# A nanobody against a Mycoplasmopsis Fido domain-containing protein

The starting design is a 119-residue nanobody that sets all three CDRs against a mostly helical surface of its target, a Fido domain-containing protein from Mycoplasmopsis.

Target sequence, possibly one domain of the protein: MNFIKMKRKLMKLNKHLSKLKLKEIIVILSHSSNALEGNSFTLNETRNLFEGNTNNLESKKQSEIIEMNNYKNSIDFIFNNFEKLAINNKTITNLHKIIMYQLLSNNGEFRKHNVRIANSNVLPYDWSVIEYKLNNLNDWYYKTLINCNNDKDKENLIYEYHAKFEKIHPFSDGNGRTGRAIVLLQQFQNNLKFKYIDIKDKKFYIDALEEYQLSGDVNDLNNVFK

Starting nanobody: QVQLVESGGGLVQAGGSLRLSCAASGSISTFYIGGWYRQAPGKQRELVAAIAINGATKYADSVKGRFTISRDNAKNTVYLQMNSLKPGDTAVYYCNLRRGGFGGGGNYWGQGTQVTVSS

Backbone model:
Amino acid sequence: MNFIKMKRKLMKLNKHLSKLKLKEIIVILSHSSNALEGNSFTLNETRNLFEGNTNNLESKKQSEIIEMNNYKNSIDFIFNNFEKLAINNKTITNLHKIIMYQLLSNNGEFRKHNVRIANSNVLPYDWSVIEYKLNNLNDWYYKTLINCNNDKDKENLIYEYHAKFEKIHPFSDGNGRTGRAIVLLQQFQNNLKFKYIDIKDKKFYIDALEEYQLSGDVNDLNNVFK
Amino acid sequence: QVQLVESGGGLVQAGGSLRLSCAASGSISTFYIGGWYRQAPGKQRELVAAIAINGATKYADSVKGRFTISRDNAKNTVYLQMNSLKPGDTAVYYCNLRRGGFGGGGNYWGQGTQVTVSS
């Protein structure tokens, strides 16, 4: 197999096939990421919503429909822009602005108060250091990425970034969804397989984030992204 | 088809300067990390300098303060300014560009350019 020829063909096809594969990524990730935050949609209900089949959705809260459509829009933004985006504070706030549209009055803005993460012993940083901590995290991400030699190194880095991002917890709400959207952006930028967190593994995921903060071991996070 | 073209190598006396440039031929999107690696005979390829899309840089300890990496995103080009060159800098220098792409992006390498630093 001519590796260079195969690689060129995949690059051309990536732009044309991405819409089809993107539709499935949108359904899976919008469902899983919102379900982790308590949204009641099933995978099939999410698919129906995005296909315009709304007959079975009459019992859903308007806020839950907004959450699903916002997340779809964030994935569309990522797909259309991942080749041009840097992982920086502007990208992070733009993702949050889309994700929390009509759900949070300060969407796209870092919190100016201290918060606690529900169901976690992880204590977020003081709000006054958020911008500094995010700048350092983003610089660390790129400096470490330069030394990554394979997909495993890149996945470890991305999941470690995610744990560090959730420790910073830069927003009043929507930190989990925004953090997982950044994971998708990083997966696209690094040509990695799409992996996500199944709602059935929610407790394992929360425990894995806490374990990272206590020990610096990212192994459980690697196991929960599938 | 993407090909990387290195230029600016050659023979230079110790203490001199060279500027390497690496440009992508063909149509490509913006690269996330660009870098220069070098390989002397009998040695493994080593990182010399790299620059990320956000401007973050990394240098080998042996070149800090003498070499400067920069990038031009509009031209998809990476530059290495090499000052105060030493005979130990003699090597083949390889450009590396890393770009994203769902199923199609990747790691691109140039064919290399010889840098020879004479006493």

Every complex described here is a computed model, and every binding outcome is predicted from such models rather than measured. Residues are numbered sequentially along each chain, without an antibody numbering scheme.

The nanobody's I33, A50, A52 and I53 cover a largely hydrophobic patch made of target A86, Y142, L145 and I146. In CDR1, Y32 hydrogen-bonds to the backbone of target F82. In CDR3, R98 hydrogen-bonds to the backbone of target L145 and I146, R99 forms a salt bridge with target E83, and F102 rests against target N14.

Each step tests a mutation on the parent, meaning the best design so far. Contacts move somewhat between models, so an unchanged residue can have different partners in different parents.

## CDR3 and the surface around target F82 and N191

Following R99T, binding to the target is predicted to be enhanced. The arginine's salt bridge with target E83 is gone, the threonine only grazes target Q189 and N191, and binder R98 stops packing against target I146. These losses do not explain a gain, although an exposed salt bridge is often worth little once desolvation and the ordering of a long side chain are paid for. R99T is carried forward.

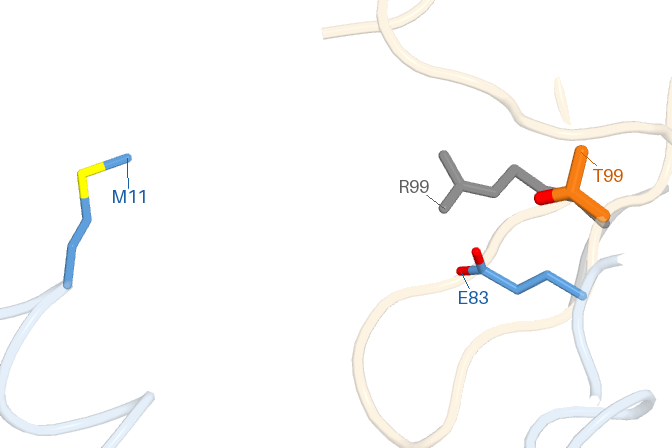
R99T beside target M11 and E83, with the old side chain in gray, the new one in orange and target residues in blue. In every panel, a dashed line is a polar contact in that particular model; the description keeps to bonds found in a majority of the models.

G101F appears inconsequential for predicted binding. The backbone hydrogen bond to target N191 survives, another forms with the backbone of target F188, and the new ring lies against target F82, F188 and N191. The pose also shifts, and binder F102 picks up target E83. The rearrangement may cost as much as the added contacts return. The parent keeps G101.

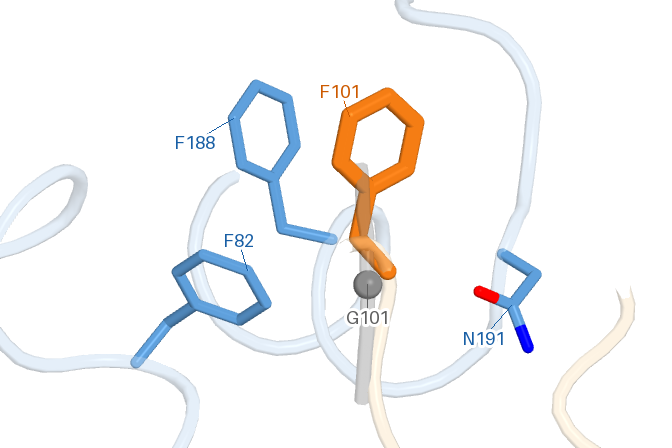
G101F with target F82, F188 and N191.

There is reason to expect that F102Q makes binding to the target weaker. In this parent the phenylalanine leans on target F82, whereas the glutamine hardly reaches target N191, and the pose shifts. A polar amide is probably a poor substitute for a ring against an aromatic surface, so F102 stays.

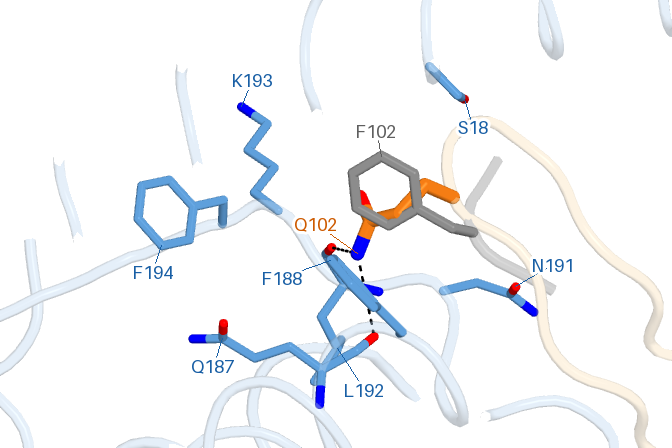
F102Q among target residues including S18, F188, N191 and F194.

## The margins of CDR1 and CDR3

If T30S is engineered into this binder, the target is predicted to find it a tighter partner. The threonine sits against target K84, while serine, a methyl group smaller, only brushes E83 and K84. Elsewhere, binder R98 regains its packing against target I146, but binder A56 loses target K143 and binder G105 loses a backbone hydrogen bond to target N191. Less bulk may let the loops settle better, though the contacts give no clear reason. T30S joins R99T in the parent.

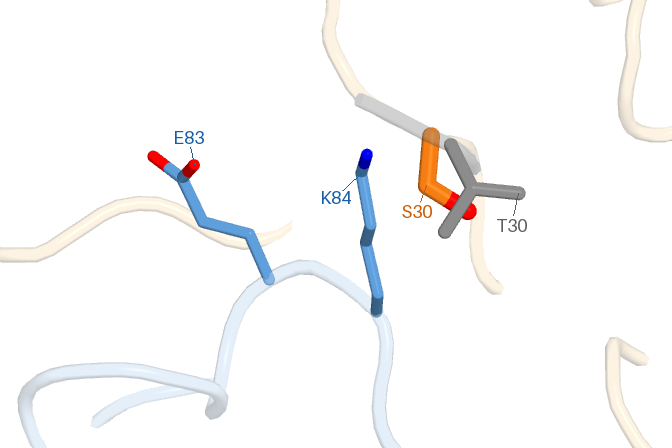
T30S next to target E83 and K84.

If G105E is made, binding to the target is expected to be poorer. Both residues make only marginal contact with target N191, and binder N54 even gains a hydrogen bond to target D139, so the interface does not account for the result. Perhaps CDR3 needs the backbone freedom of glycine here. The mutation is dropped.

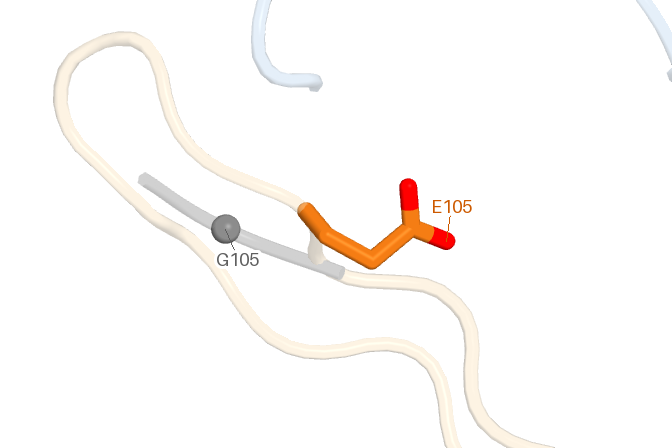
G105E, with the old binder laid onto the new pose and no target residue near enough to draw.

## Around the target helix bearing Y142, L145 and I146

Following I53Y, predicted binding is sharply reduced. The isoleucine fits against target K84, A86 and Y142. Tyrosine keeps K84 and A86 and adds a hydrogen bond to the K84 backbone, but gives up Y142, while binder R98 loses its packing against target I146. New contacts from binder F102 to target I25 and from binder G105 to target N191 do not make up the difference. The long ring probably seats CDR2 less well against the helix, and I53 is retained.

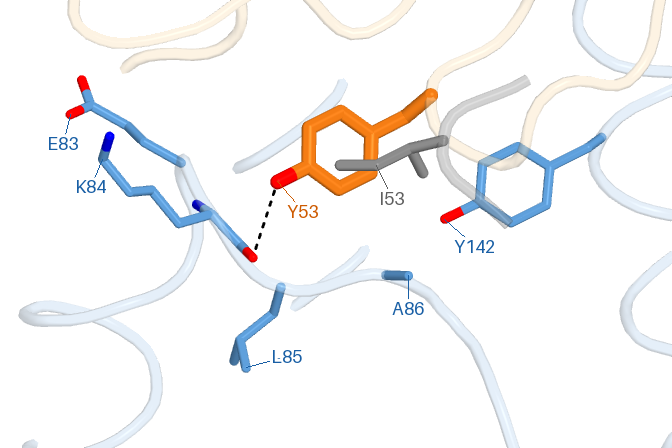
I53Y with target E83, K84, L85, A86 and Y142.

R98Q appears detrimental to binding in the model. The arginine lies along target I146 and hydrogen-bonds to the backbone of L145 and I146. These are near the helix's C-terminal end, where free carbonyls and the helix dipole suit a positive donor. Glutamine, shorter and neutral, merely skims target K154, and packing against target I146 passes from binder A50 to A52. Losing this cap on the helix is the likely cost, and R98 stays.

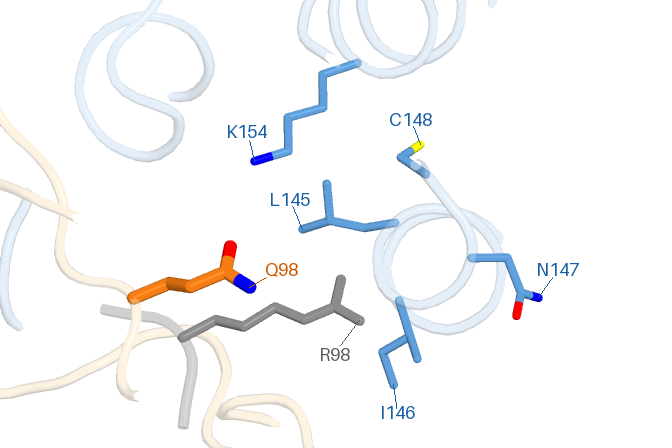
R98Q alongside target L145 to C148 and K154.

There is reason to expect that Y32W makes binding much weaker. The parent's tyrosine rests against target L145, but with tryptophan the complex cannot be modelled reliably, leaving no new contacts to interpret. The indole may simply be too large for the space. The parent is unchanged.

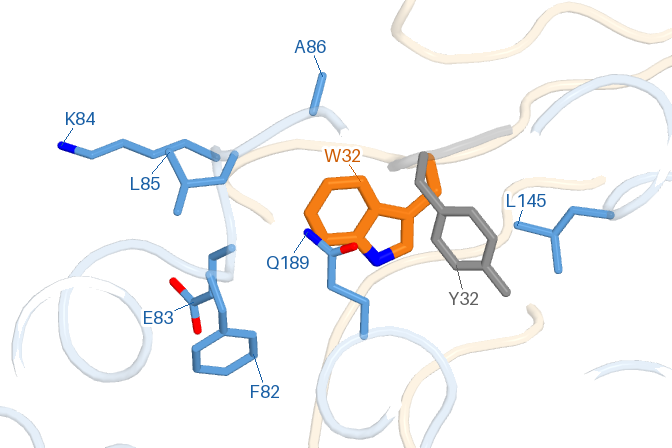
Y32W with target F82 to A86, L145 and Q189.

If I33F is engineered into this binder, the target is expected to find it a far looser partner. The isoleucine meets target L145 and I146, aliphatic against aliphatic. With phenylalanine, no trustworthy placement emerges. A rigid ring plausibly overfills a close fit, despite being hydrophobic too, and I33 is kept.

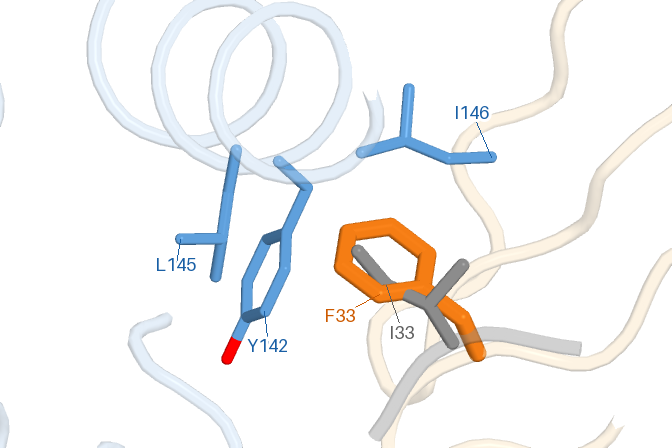
I33F beside target Y142, L145 and I146.

## The tip of CDR3

If G100L is made, predicted binding is much poorer. The glycine scarcely touches target F82 and Q189, and leucine packs against both, so the contacts alone would suggest a gain. The loop may need a conformation that glycine adopts easily, or may pass too close to the target to carry a large side chain. G100 remains.

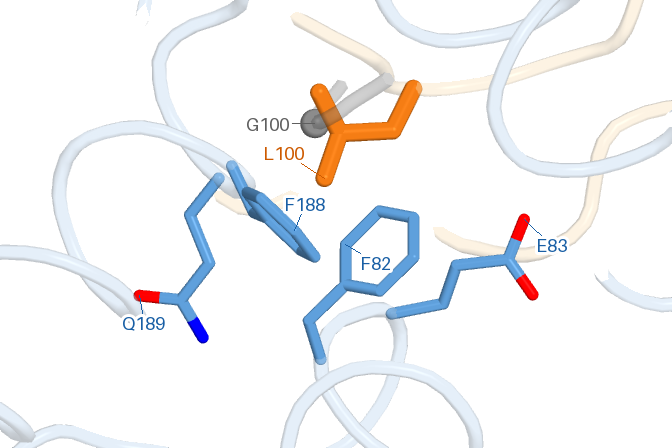
G100L with target F82, E83, F188 and Q189.

Following F102Y, modelled binding is essentially unaltered. In this parent the phenylalanine sits among target L13, F79, F82 and F188, whereas the tyrosine lies against target L17. Set beside F102Q, this suggests that having an aromatic ring matters more than exactly which hydrophobic partner it finds. With nothing gained, the parent keeps F102.

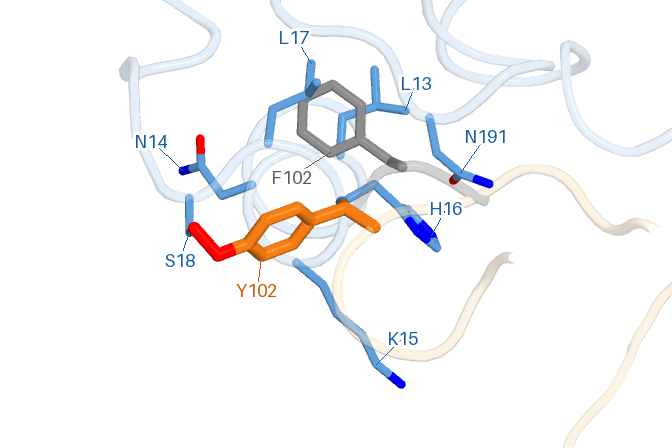
F102Y with target L13 to S18 and N191.

## CDR1 and CDR2, from target E83 to I146

I33M appears strongly detrimental to predicted binding. Methionine touches target L145 and I146 just as isoleucine does, and the only visible loss is the packing of binder R98 against I146, which seems too little for so large an effect. Taken with I33F, it suggests that the site wants the compact, beta-branched shape of isoleucine as well as its hydrophobicity. I33 again stays.

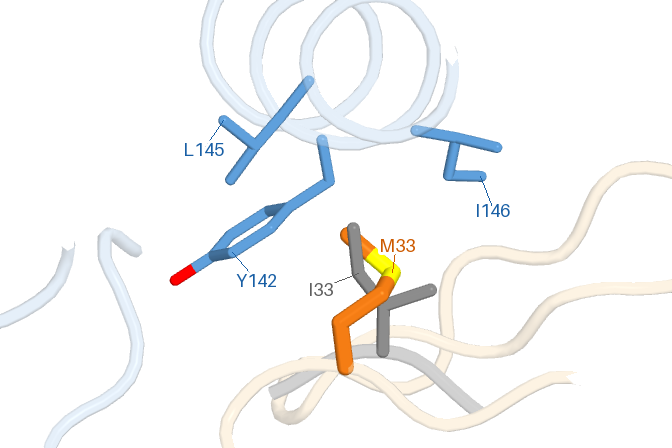
I33M beside target Y142, L145 and I146.

There is reason to expect that S29R makes binding neither stronger nor weaker. The serine hydrogen-bonds to target E83. Arginine lies against the same glutamate but forms no salt bridge, despite the opposite charges. One modest contact seems to be traded for another, and the mutation is not adopted.

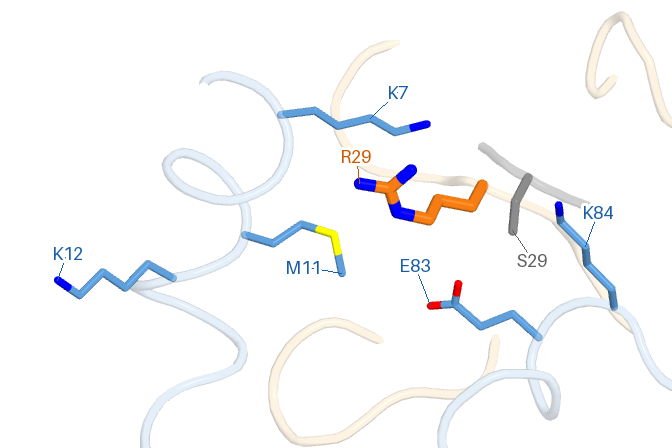
S29R with target K7, M11, K12, E83 and K84.

If I53F is engineered into this binder, the target is predicted to find it a looser partner. Phenylalanine holds on to target A86 and Y142 but loses K84. Packing against target I146 moves from binder A50 to A52, and binder R98 loses its hydrogen bonds to the backbone of target L145 and I146. Neither aromatic tried here reproduces the isoleucine's contacts, and both disturb R98, which suggests that extra bulk at position 53 is felt across the patch. I53 is retained.

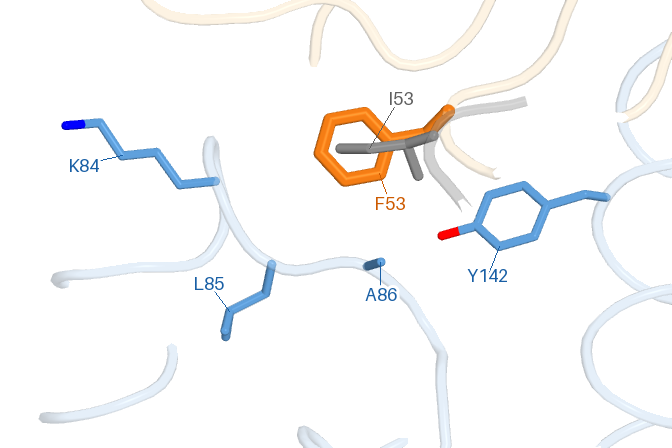
I53F with target K84, L85, A86 and Y142.

If A50G is made, binding to the target is expected to be better. The alanine's methyl group presses on target I146, which glycine hardly touches. Binder A56 recovers target K143 and binder F102 gains target I25, while binder K58 loses a hydrogen bond to target N147. Removing the methyl may give I146 room and let the surrounding surfaces settle together. A50G is carried forward with R99T and T30S.

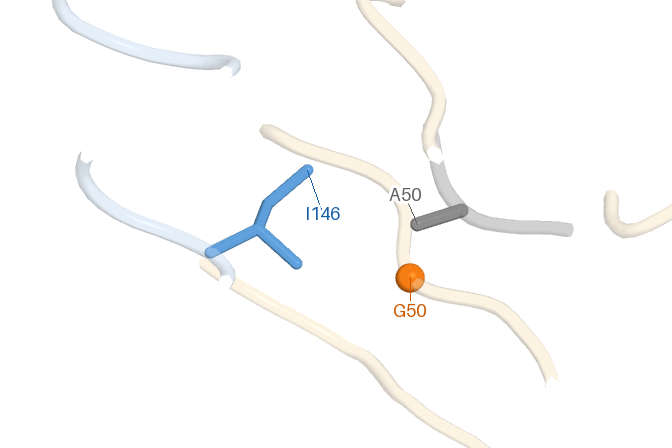
A50G next to target I146.

Following Y32Q, predicted binding is enhanced. In this parent the tyrosine lies against target L145, Q189 and N190 and hydrogen-bonds to N190. Glutamine keeps the Q189 contact and hydrogen-bonds to the backbone of target F82, E83 and L85, while binder S30 gives up its bond to the E83 backbone. A target helix runs out into a loop here, an arrangement that tends to leave backbone groups without partners. A slim, flexible amide can probably satisfy them better than a ring, which also fits the result with tryptophan. Y32Q is kept.

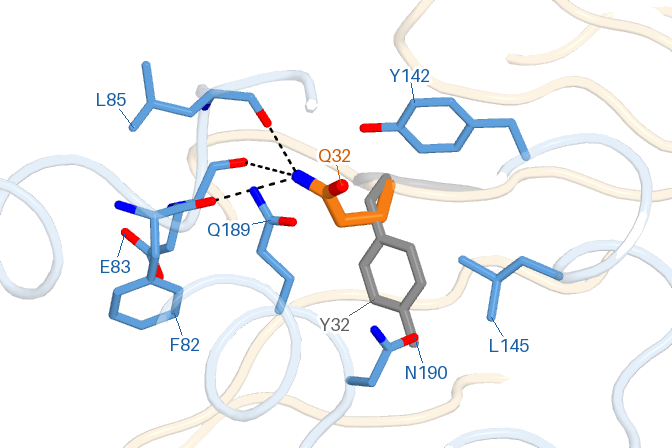
Y32Q among target residues including F82, E83, L85, Q189 and N190.

## The whole interface

The best design overall is T30S/Y32Q/A50G/R99T, which is predicted to bind far better than the start and has a confidently modelled interface.

Final nanobody: QVQLVESGGGLVQAGGSLRLSCAASGSISSFQIGGWYRQAPGKQRELVAGIAINGATKYADSVKGRFTISRDNAKNTVYLQMNSLKPGDTAVYYCNLRTGGFGGGGNYWGQGTQVTVSS

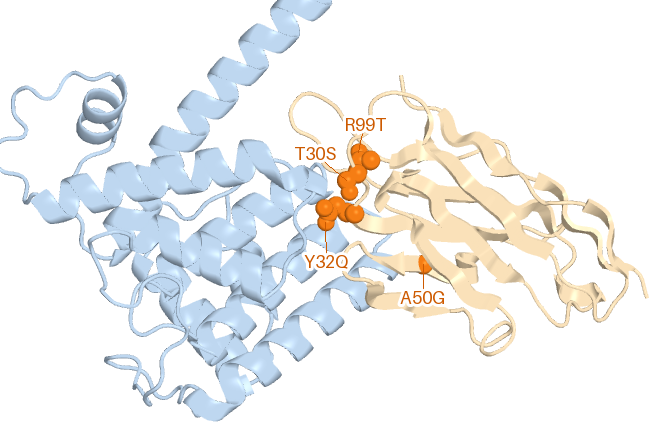
The final complex, with the target in pale blue, the binder in pale orange and side chains that differ from the start as orange spheres.

The predictions favor a binder that covers the target's hydrophobic patch with compact side chains and offers hydrogen bonds to the neighboring helix ends. On the patch, that means isoleucine at binder position 33, against target L145 and I146, and at position 53, against target K84, A86 and Y142. At the helix ends, it means binder Q32 for the backbone of target F82, E83 and L85, and binder R98 for that of target L145, I146 and C148, even with the like charge of target K154 nearby.

In CDR3 they favor an aromatic ring at position 102, where the phenylalanine ends up among target L22, I25, F79, F82 and F188, along with threonine at 99 and glycine at 100 and 105. Small residues are preferred at binder positions 30 and 50, while 29 and 101 each tolerate the larger residue tried without benefit.

The changes to avoid, on these predictions, are larger or longer side chains at binder positions 32, 33, 53 and 100, glutamate at 105, and glutamine in place of R98 or F102. Every retained mutation makes a side chain smaller, which suggests that this surface rewards a close fit and well-placed hydrogen bonds more than added bulk.